Engineer: The target is a monooxygenase from unclassified Betaproteobacteria.

Target sequence: MVVVQVLWPQPPQTPDQARAIAERSAPRFRGKPGLLSKHYLRERETGMGGGMYVWESRVAAEAHYNAEWRARMTAENGHEPQVRYFDVPLVVDNTRETVS

Starting minibinder sequence: GSSAADARAEREKKEAKREFEAELRRLLRKLDRKEREYRRVAAALGAGSPAAQKVKREVASVGFWIDMAFLLYEVQIELIEKKAEEEKRRHHH

Predicted structure:
Amino acid sequence: MVVVQVLWPQPPQTPDQARAIAERSAPRFRGKPGLLSKHYLRERETGMGGGMYVWESRVAAEAHYNAEWRARMTAENGHEPQVRYFDVPLVVDNTRETVS
Amino acid sequence: GSSAADARAEREKKEAKREFEAELRRLLRKLDRKEREYRRVAAALGAGSPAAQKVKREVASVGFWIDMAFLLYEVQIELIEKKAEEEKRRHHH
Repeated sequence: MVVVQVLWPQPPQTPDQARAIAERSAPRFRGKPGLLSKHYLRERETGMGGGMYVWESRVAAEAHYNAEWRARMTAENGHEPQVRYFDVPLVVDNTRETVS
Repeated sequence: GSSAADARAEREKKEAKREFEAELRRLLRKLDRKEREYRRVAAALGAGSPAAQKVKREVASVGFWIDMAFLLYEVQIELIEKKAEEEKRRHHH
């Protein structure tokens, strides 16, 4: 299991606008192989936005955030995406009442 | 009631349109300036130079903000319409 944080600069948005935009993209991530969950993120202090992704494996995550993806995001957005990988040694899930 | 919700929605859409148009004008002027800057720097230092590549990314950044301005406007119209429809249901139920 690996967590990946992806951030890039975005224009100002209200909470309602950010939610509505996120909802438009959500179908792209539903049922995505290897993706366990995505949290859409907005960092108020910096104007950065993107997602926190939980992947089954590092291989699945790296296949998604490949060199072609990075080049495309940089060209389209004008900024190289900030991508950080986190190994996940343990999960406490109070909604499911599990430790795994 | 119904006519009040529709009247408010029309005022909000008109304001959203004015804000979008002002932002788009600002971004288009910035795009033009950045494109001219890119041409100048590329001619002086070469298109492959670090300085030219930095300005090229800034041009792409403005392009992204223009795309987002259109998307934010479209979404704002949808939110205004959804709010008005919800308000009308509450007054007729």

Analyst: All structures and binding outcomes here are predictions from modeled complexes, not measurements.

Engineer: Would a binder with tyrosine in place of Met68 and phenylalanine in place of Leu72 outcompete the starting design?

Analyst: No, it is predicted to lose. On the binder's second helix, Tyr68 keeps methionine's contact with target Pro11, adds Ile21 and hydrogen-bonds to Gln13. But Phe72 retains only target Gln17, where leucine also touches Pro11, Gln13 and Ile21. Neighboring contacts shift too, so two larger rings may fit poorly together.

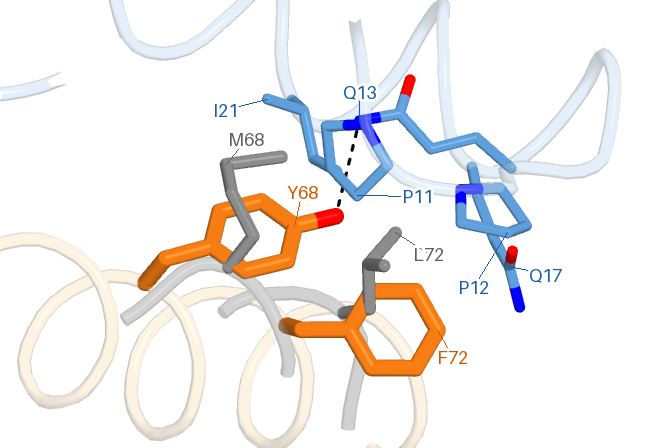
Tyrosine in place of Met68 and phenylalanine in place of Leu72 near target Pro11, Gln13, Gln17 and Ile21, with old side chains gray, new ones orange and target residues blue. These views use one predicted model apiece and draw its polar contacts as dashes; the text counts only contacts that most of the models share.

Engineer: With alanine in place of Glu74 and methionine in place of Leu79, should we expect improvement?

Analyst: No, expect a steep decline. Binder Glu74 forms a salt bridge with target Arg24, and Leu79 rests against target Asp16 and Gln17. The mutant cannot be placed reliably on the target. Losing the charge pair may contribute, but neither replacement is tested alone.

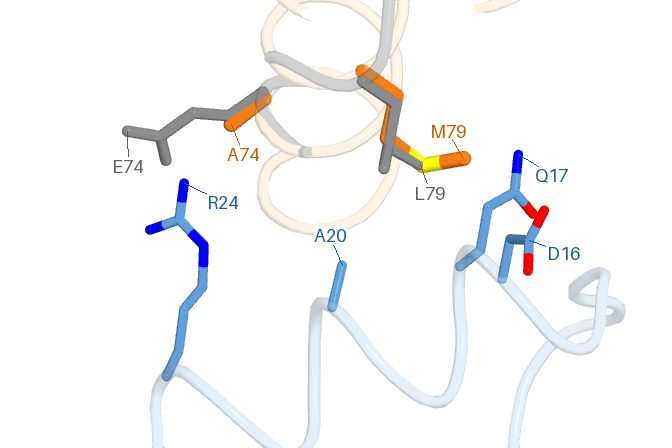
Alanine in place of Glu74 and methionine in place of Leu79, with target Asp16, Gln17 and Arg24.

Engineer: Is tyrosine in place of Trp65 something I'd regret ordering?

Analyst: No, predicted binding improves, and this becomes the running best. Both rings lie against target Gln10 and Pro11, a loop where proline offers a good surface for an aromatic face. Binder Val75 loses contact with target Arg24, and the contacts don't explain the gain.

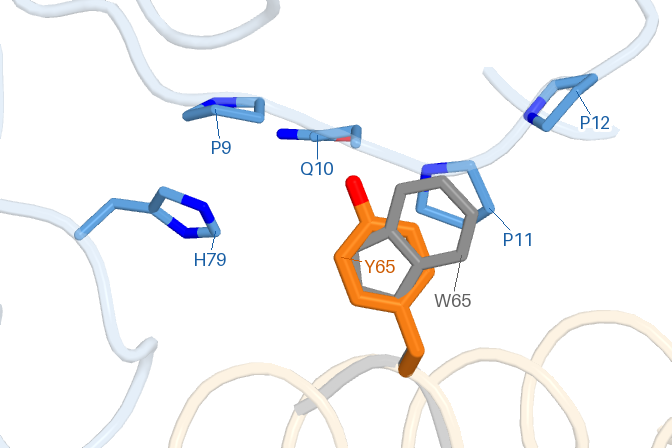
Tyrosine in place of Trp65, beside target Gln10 and Pro11.

Engineer: Is phenylalanine in place of Arg57, with leucine in place of Phe64, an upgrade or a downgrade?

Analyst: A large predicted downgrade. In the running best, Arg57 grazes target Thr74 and Gly78, while Phe64 sits against target Trp8 and Asn77. The mutant has no dependable modeled arrangement. Position 64 may need its ring, or position 57 may not tolerate one.

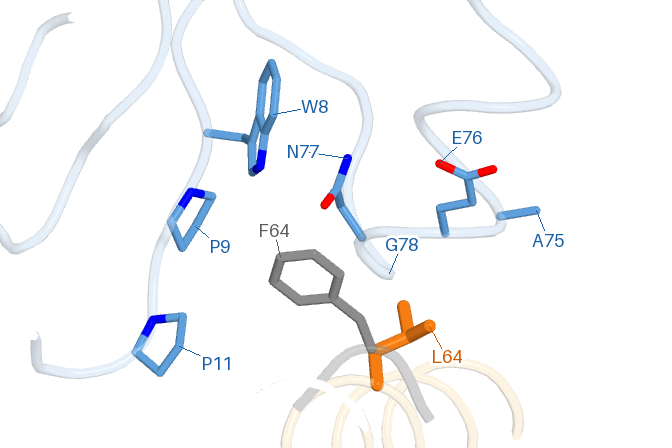
Leucine in place of Phe64, near target Trp8 and Asn77.

Engineer: Would leucine in place of Arg57 and tyrosine in place of Phe64 outcompete the running best?

Analyst: Yes, the prediction favors this mutant, and both replacements carry forward. Leu57 settles against target Thr74, which arginine only brushes. Tyr64 preserves the contacts with target Trp8 and Asn77 and adds a hydrogen bond to Trp8. Either the nonpolar packing or the new hydroxyl could be responsible.

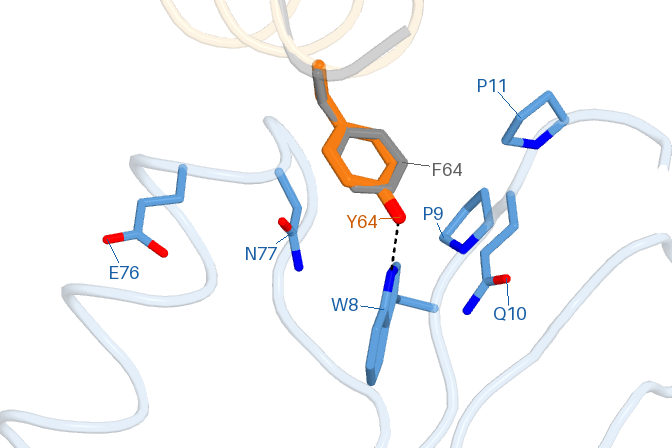
Tyrosine in place of Phe64, near target Trp8 and Asn77.

Engineer: If we introduce proline in place of Tyr65 and valine in place of Leu72, should binding improve?

Analyst: No, expect it to fall sharply. No trustworthy complex emerges. Proline tends to disrupt helices and removes the ring covering target Gln10 and Pro11, while valine may be too short to span target Pro11, Gln13, Gln17 and Ile21 as leucine does.

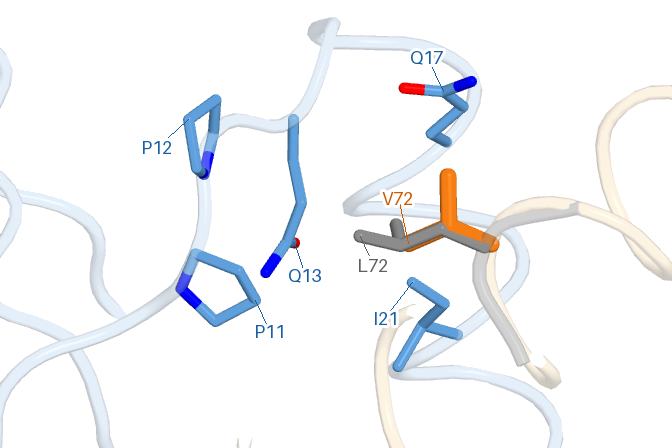
Valine in place of Leu72, with target Pro11, Gln13, Gln17 and Ile21.

Engineer: Would I regret putting tryptophan back in place of Tyr65?

Analyst: Probably; predicted binding gets worse. Either ring touches target Gln10 and Pro11, so the reason remains unclear, but tyrosine now beats tryptophan in two different backgrounds.

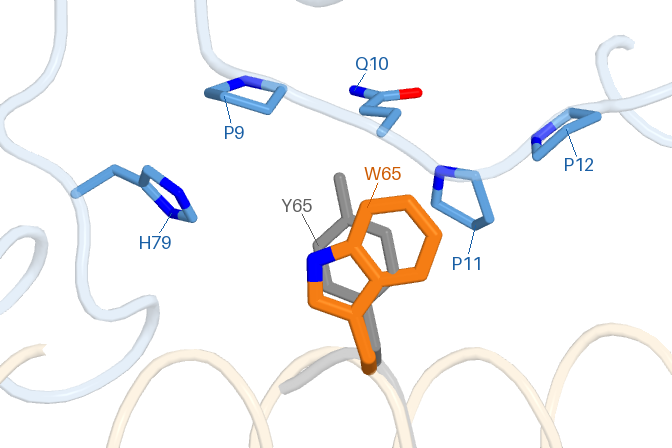
Tryptophan in place of Tyr65, beside target Gln10 and Pro11.

Engineer: Is tyrosine in place of Leu71, with aspartate in place of Glu74, an upgrade or a downgrade?

Analyst: A major downgrade, as modeled. Tyr71 still meets target Ile21 and Arg24, and Asp74 keeps the salt bridge to that arginine. Binder Val75 trades target Ala20 for Arg24. A bulkier ring and shorter acid might strain the fit, but these small contact changes don't account for such a drop.

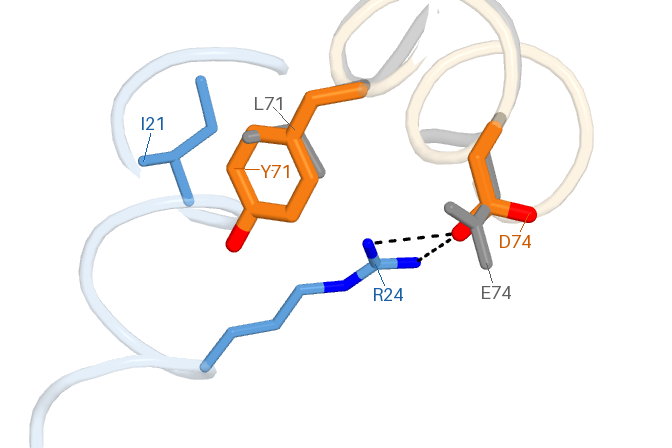
Tyrosine in place of Leu71 and aspartate in place of Glu74, with target Ile21 and Arg24.

Engineer: Would asparagine in place of Ser61 and isoleucine in place of Leu71 beat the running best?

Analyst: No, it is expected to lose. Asn61 keeps serine's contact with target Gly78 and adds a hydrogen bond to the backbone of Asn77. Ile71 holds target Ile21 but loses Arg24, perhaps because it branches nearer the backbone. An extra hydrogen bond doesn't guarantee a gain.

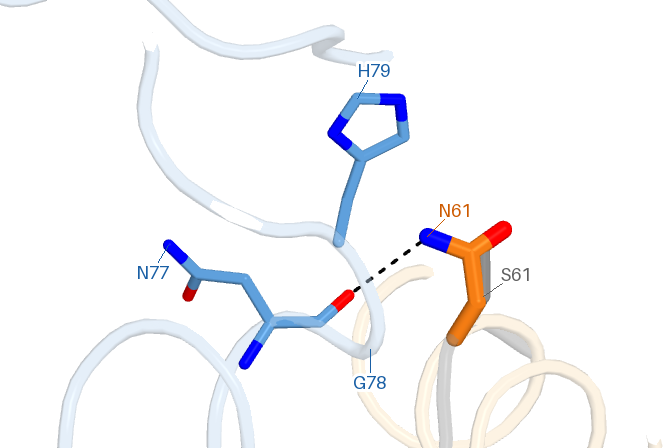
Asparagine in place of Ser61, beside target Asn77, Gly78 and His79.

Engineer: Should we expect improvement from glutamate in place of Met68 and glycine in place of Val75?

Analyst: No, expect a severe decline. Where this mutant would sit is uncertain. Glutamate puts a charge where methionine meets the target's nonpolar Pro11. Glycine removes the side chain touching target Gln17 and Ala20 and may loosen the helix.

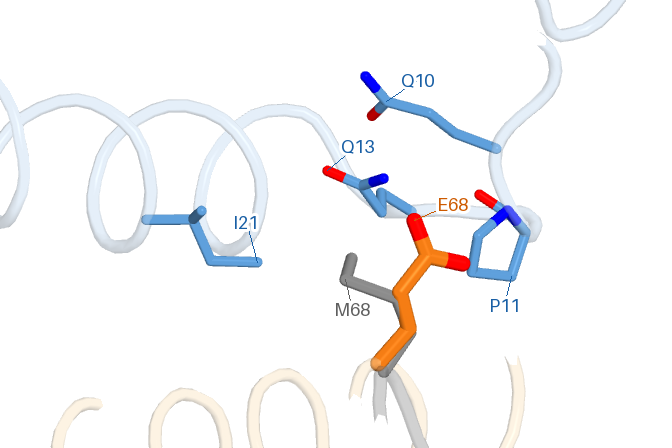
Glutamate in place of Met68, overlaid on the earlier design's pose, near target Pro11, Gln13 and Ile21.

Engineer: Would I regret ordering glutamate in place of Arg8 and threonine in place of Val62?

Analyst: Not really; predicted binding is about the same. Neither binder position, 8 on the first helix or 62 on the second, steadily touches the target before or after. Binder Leu57 picks up target Gly78, but the running best stays.

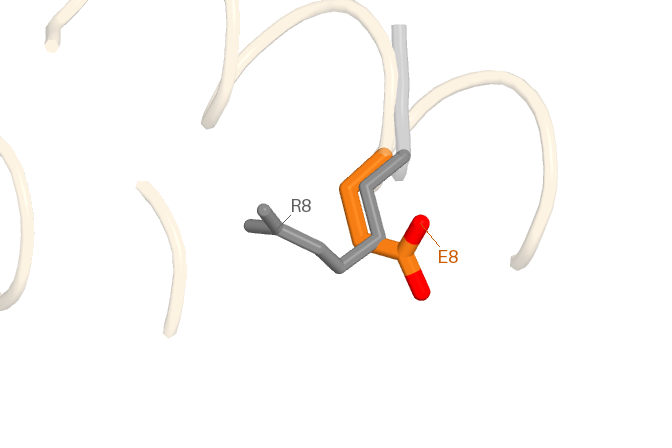
Glutamate in place of Arg8, with no target residue close enough to draw.

Engineer: Upgrade or downgrade: tryptophan in place of Tyr64 and valine in place of Glu74?

Analyst: A predicted downgrade. Trp64 keeps target Asn77 but gives up both packing and hydrogen bonding with Trp8. Val74 only skims target Arg24 and cannot form a salt bridge. Either loss could outweigh binder Ser61's new contact with target His79.

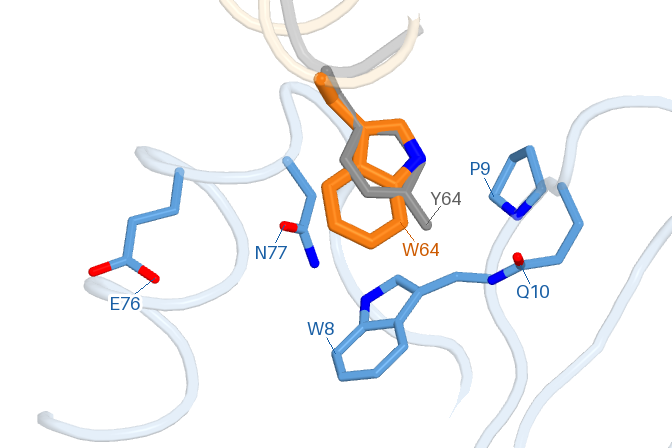
Tryptophan in place of Tyr64, near target Trp8 and Asn77.

Engineer: Would arginine in place of Asp67 and tryptophan in place of Met68 outcompete the running best?

Analyst: Yes, it is predicted to, and both replacements are kept. Asp67 has no lasting target contact, whereas the longer Arg67 hydrogen-bonds to target Asn77 and the backbone of Glu76. Trp68 spreads across target Gln10, Pro11, Gln13 and Ile21, where methionine reaches only Pro11. Among nearby shifts, binder Tyr64 leaves target Trp8 and hydrogen-bonds to the backbone of Pro9. The added reach of either replacement could explain the gain.

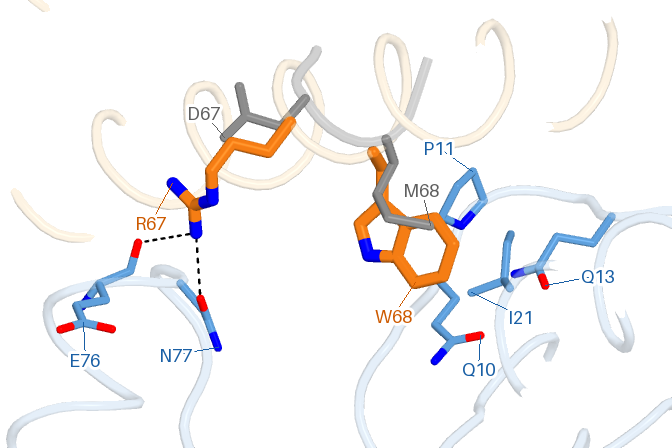
Arginine in place of Asp67 and tryptophan in place of Met68, with target Pro11, Ile21, Glu76 and Asn77.

Engineer: If we introduce histidine in place of Ser61 and leucine in place of Trp68, should the binder improve?

Analyst: No, expect a large decline. His61 touches target Pro9, Gly78 and His79, exchanging serine's hydrogen bond to His79 for one to the Asn77 backbone. Leu68 keeps only target Pro11. Losing tryptophan's broad coverage is a plausible cause, though histidine may also crowd the loop.

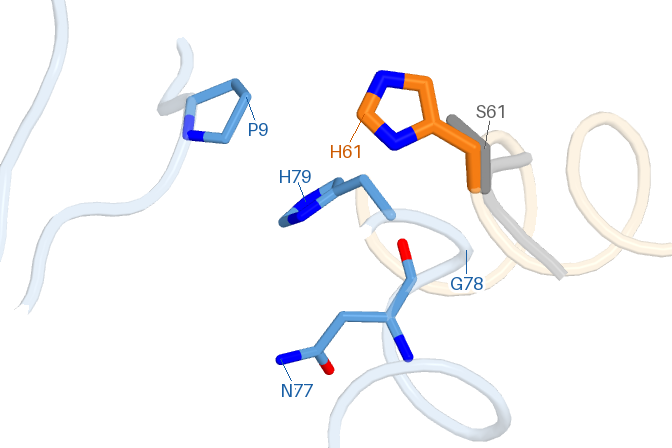
Histidine in place of Ser61, among target Pro9, Asn77, Gly78 and His79.

Engineer: Is phenylalanine in place of Leu72, on its own, an order I'd regret?

Analyst: Probably; computed binding weakens. The ring keeps target Pro11 and Ile21 but swaps Gln17 for Gln13, and binder Gln76 loses its hydrogen bond to target Gln17. Leucine's shape seems better suited to keeping that glutamine engaged.

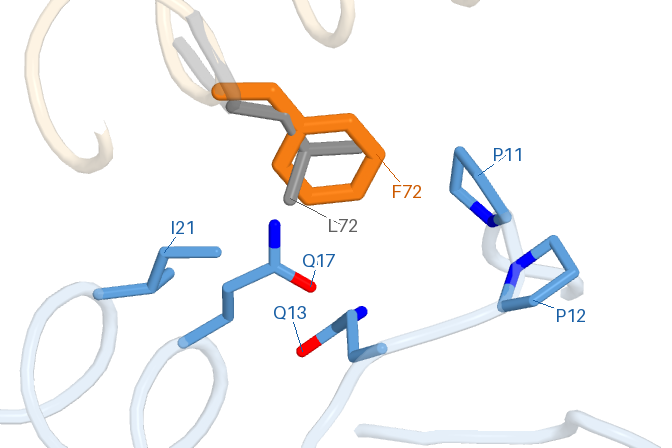
Phenylalanine in place of Leu72, with target Pro11, Gln13, Gln17 and Ile21.

Engineer: Is glutamine in place of Tyr64, with asparagine in place of Tyr65, an upgrade or a downgrade?

Analyst: An expected downgrade. Gln64 hydrogen-bonds to target Asn77 but loses Pro9 and His79, while binder Arg67 loses its own bond to that asparagine. Asn65 no longer holds target Pro11. Smaller polar side chains apparently cannot stand in for this pair of rings.

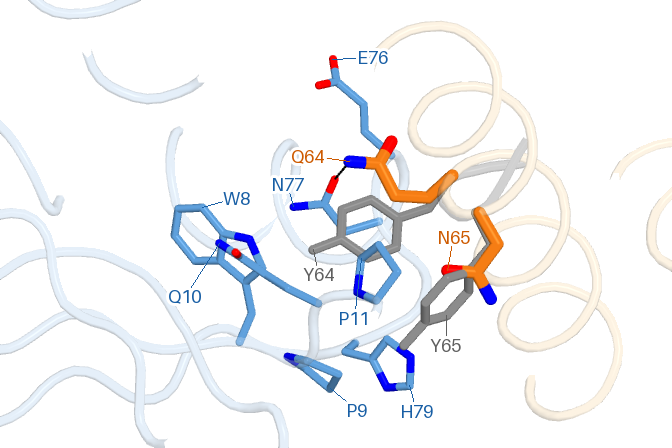
Glutamine in place of Tyr64 and asparagine in place of Tyr65, near target Pro9, Pro11, Asn77 and His79.

Engineer: Would arginine in place of Glu78 outcompete the running best?

Analyst: Plausibly not; they look evenly matched in the predictions, so glutamate stays. A salt bridge with target Arg24 gives way to two positive charges close together, and binder Val75 loses touch with that arginine. The contacts don't explain why this costs so little.

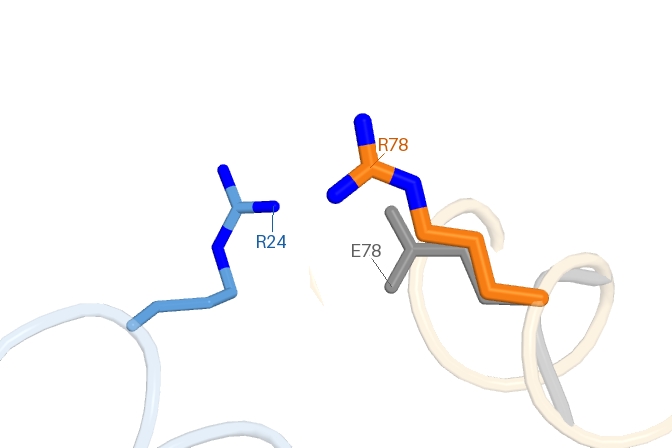
Arginine in place of Glu78, beside target Arg24.

Engineer: Which design comes out best overall?

Analyst: The one carrying Leu57, Tyr64, Tyr65, Arg67 and Trp68. Its predicted binding is far better than the starting design's, and its interface is modeled with confidence.

Final sequence: GSSAADARAEREKKEAKREFEAELRRLLRKLDRKEREYRRVAAALGAGSPAAQKVKLEVASVGYYIRWAFLLYEVQIELIEKKAEEEKRRHHH

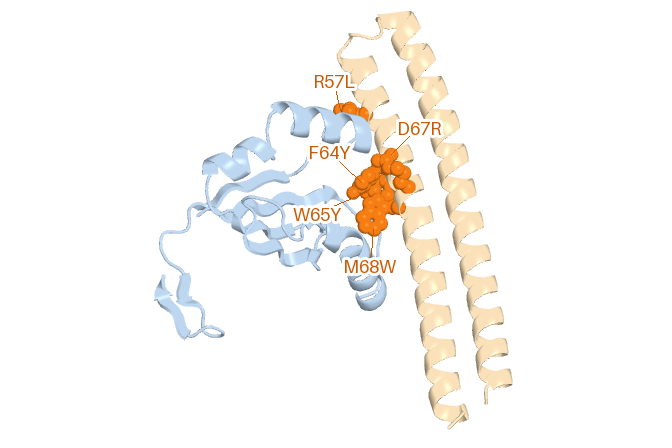
The final complex, with the target pale blue, the binder pale orange and side chains that differ from the start as orange spheres.

Engineer: What does this target want from a binder?

Analyst: The predictions favor one helix with an aromatic center: Tyr64 against target Pro9, Asn77 and His79, Tyr65 on target Pro11, and Trp68 spanning from that proline's loop to Ile21. Alongside, they favor Leu57 against target Thr74, a small polar Ser61 by target His79, and a long hydrogen-bond donor, Arg67, reaching target Glu76 and Asn77.

Farther along, aliphatic Leu71, Leu72, Val75 and Leu79 cover the target helix from Asp16 to Arg24. Binder Gln76 bonds to target Gln17, and Glu74 pairs with target Arg24. Every mutant replacing Glu74 fares worse, whereas Glu78 tolerates charge reversal.

The predictions argue most directly against tryptophan at binder position 65 and phenylalanine at 72. Paired replacements give less certain warnings against proline or glycine within the helix, removing the central rings, and reshaping Leu71.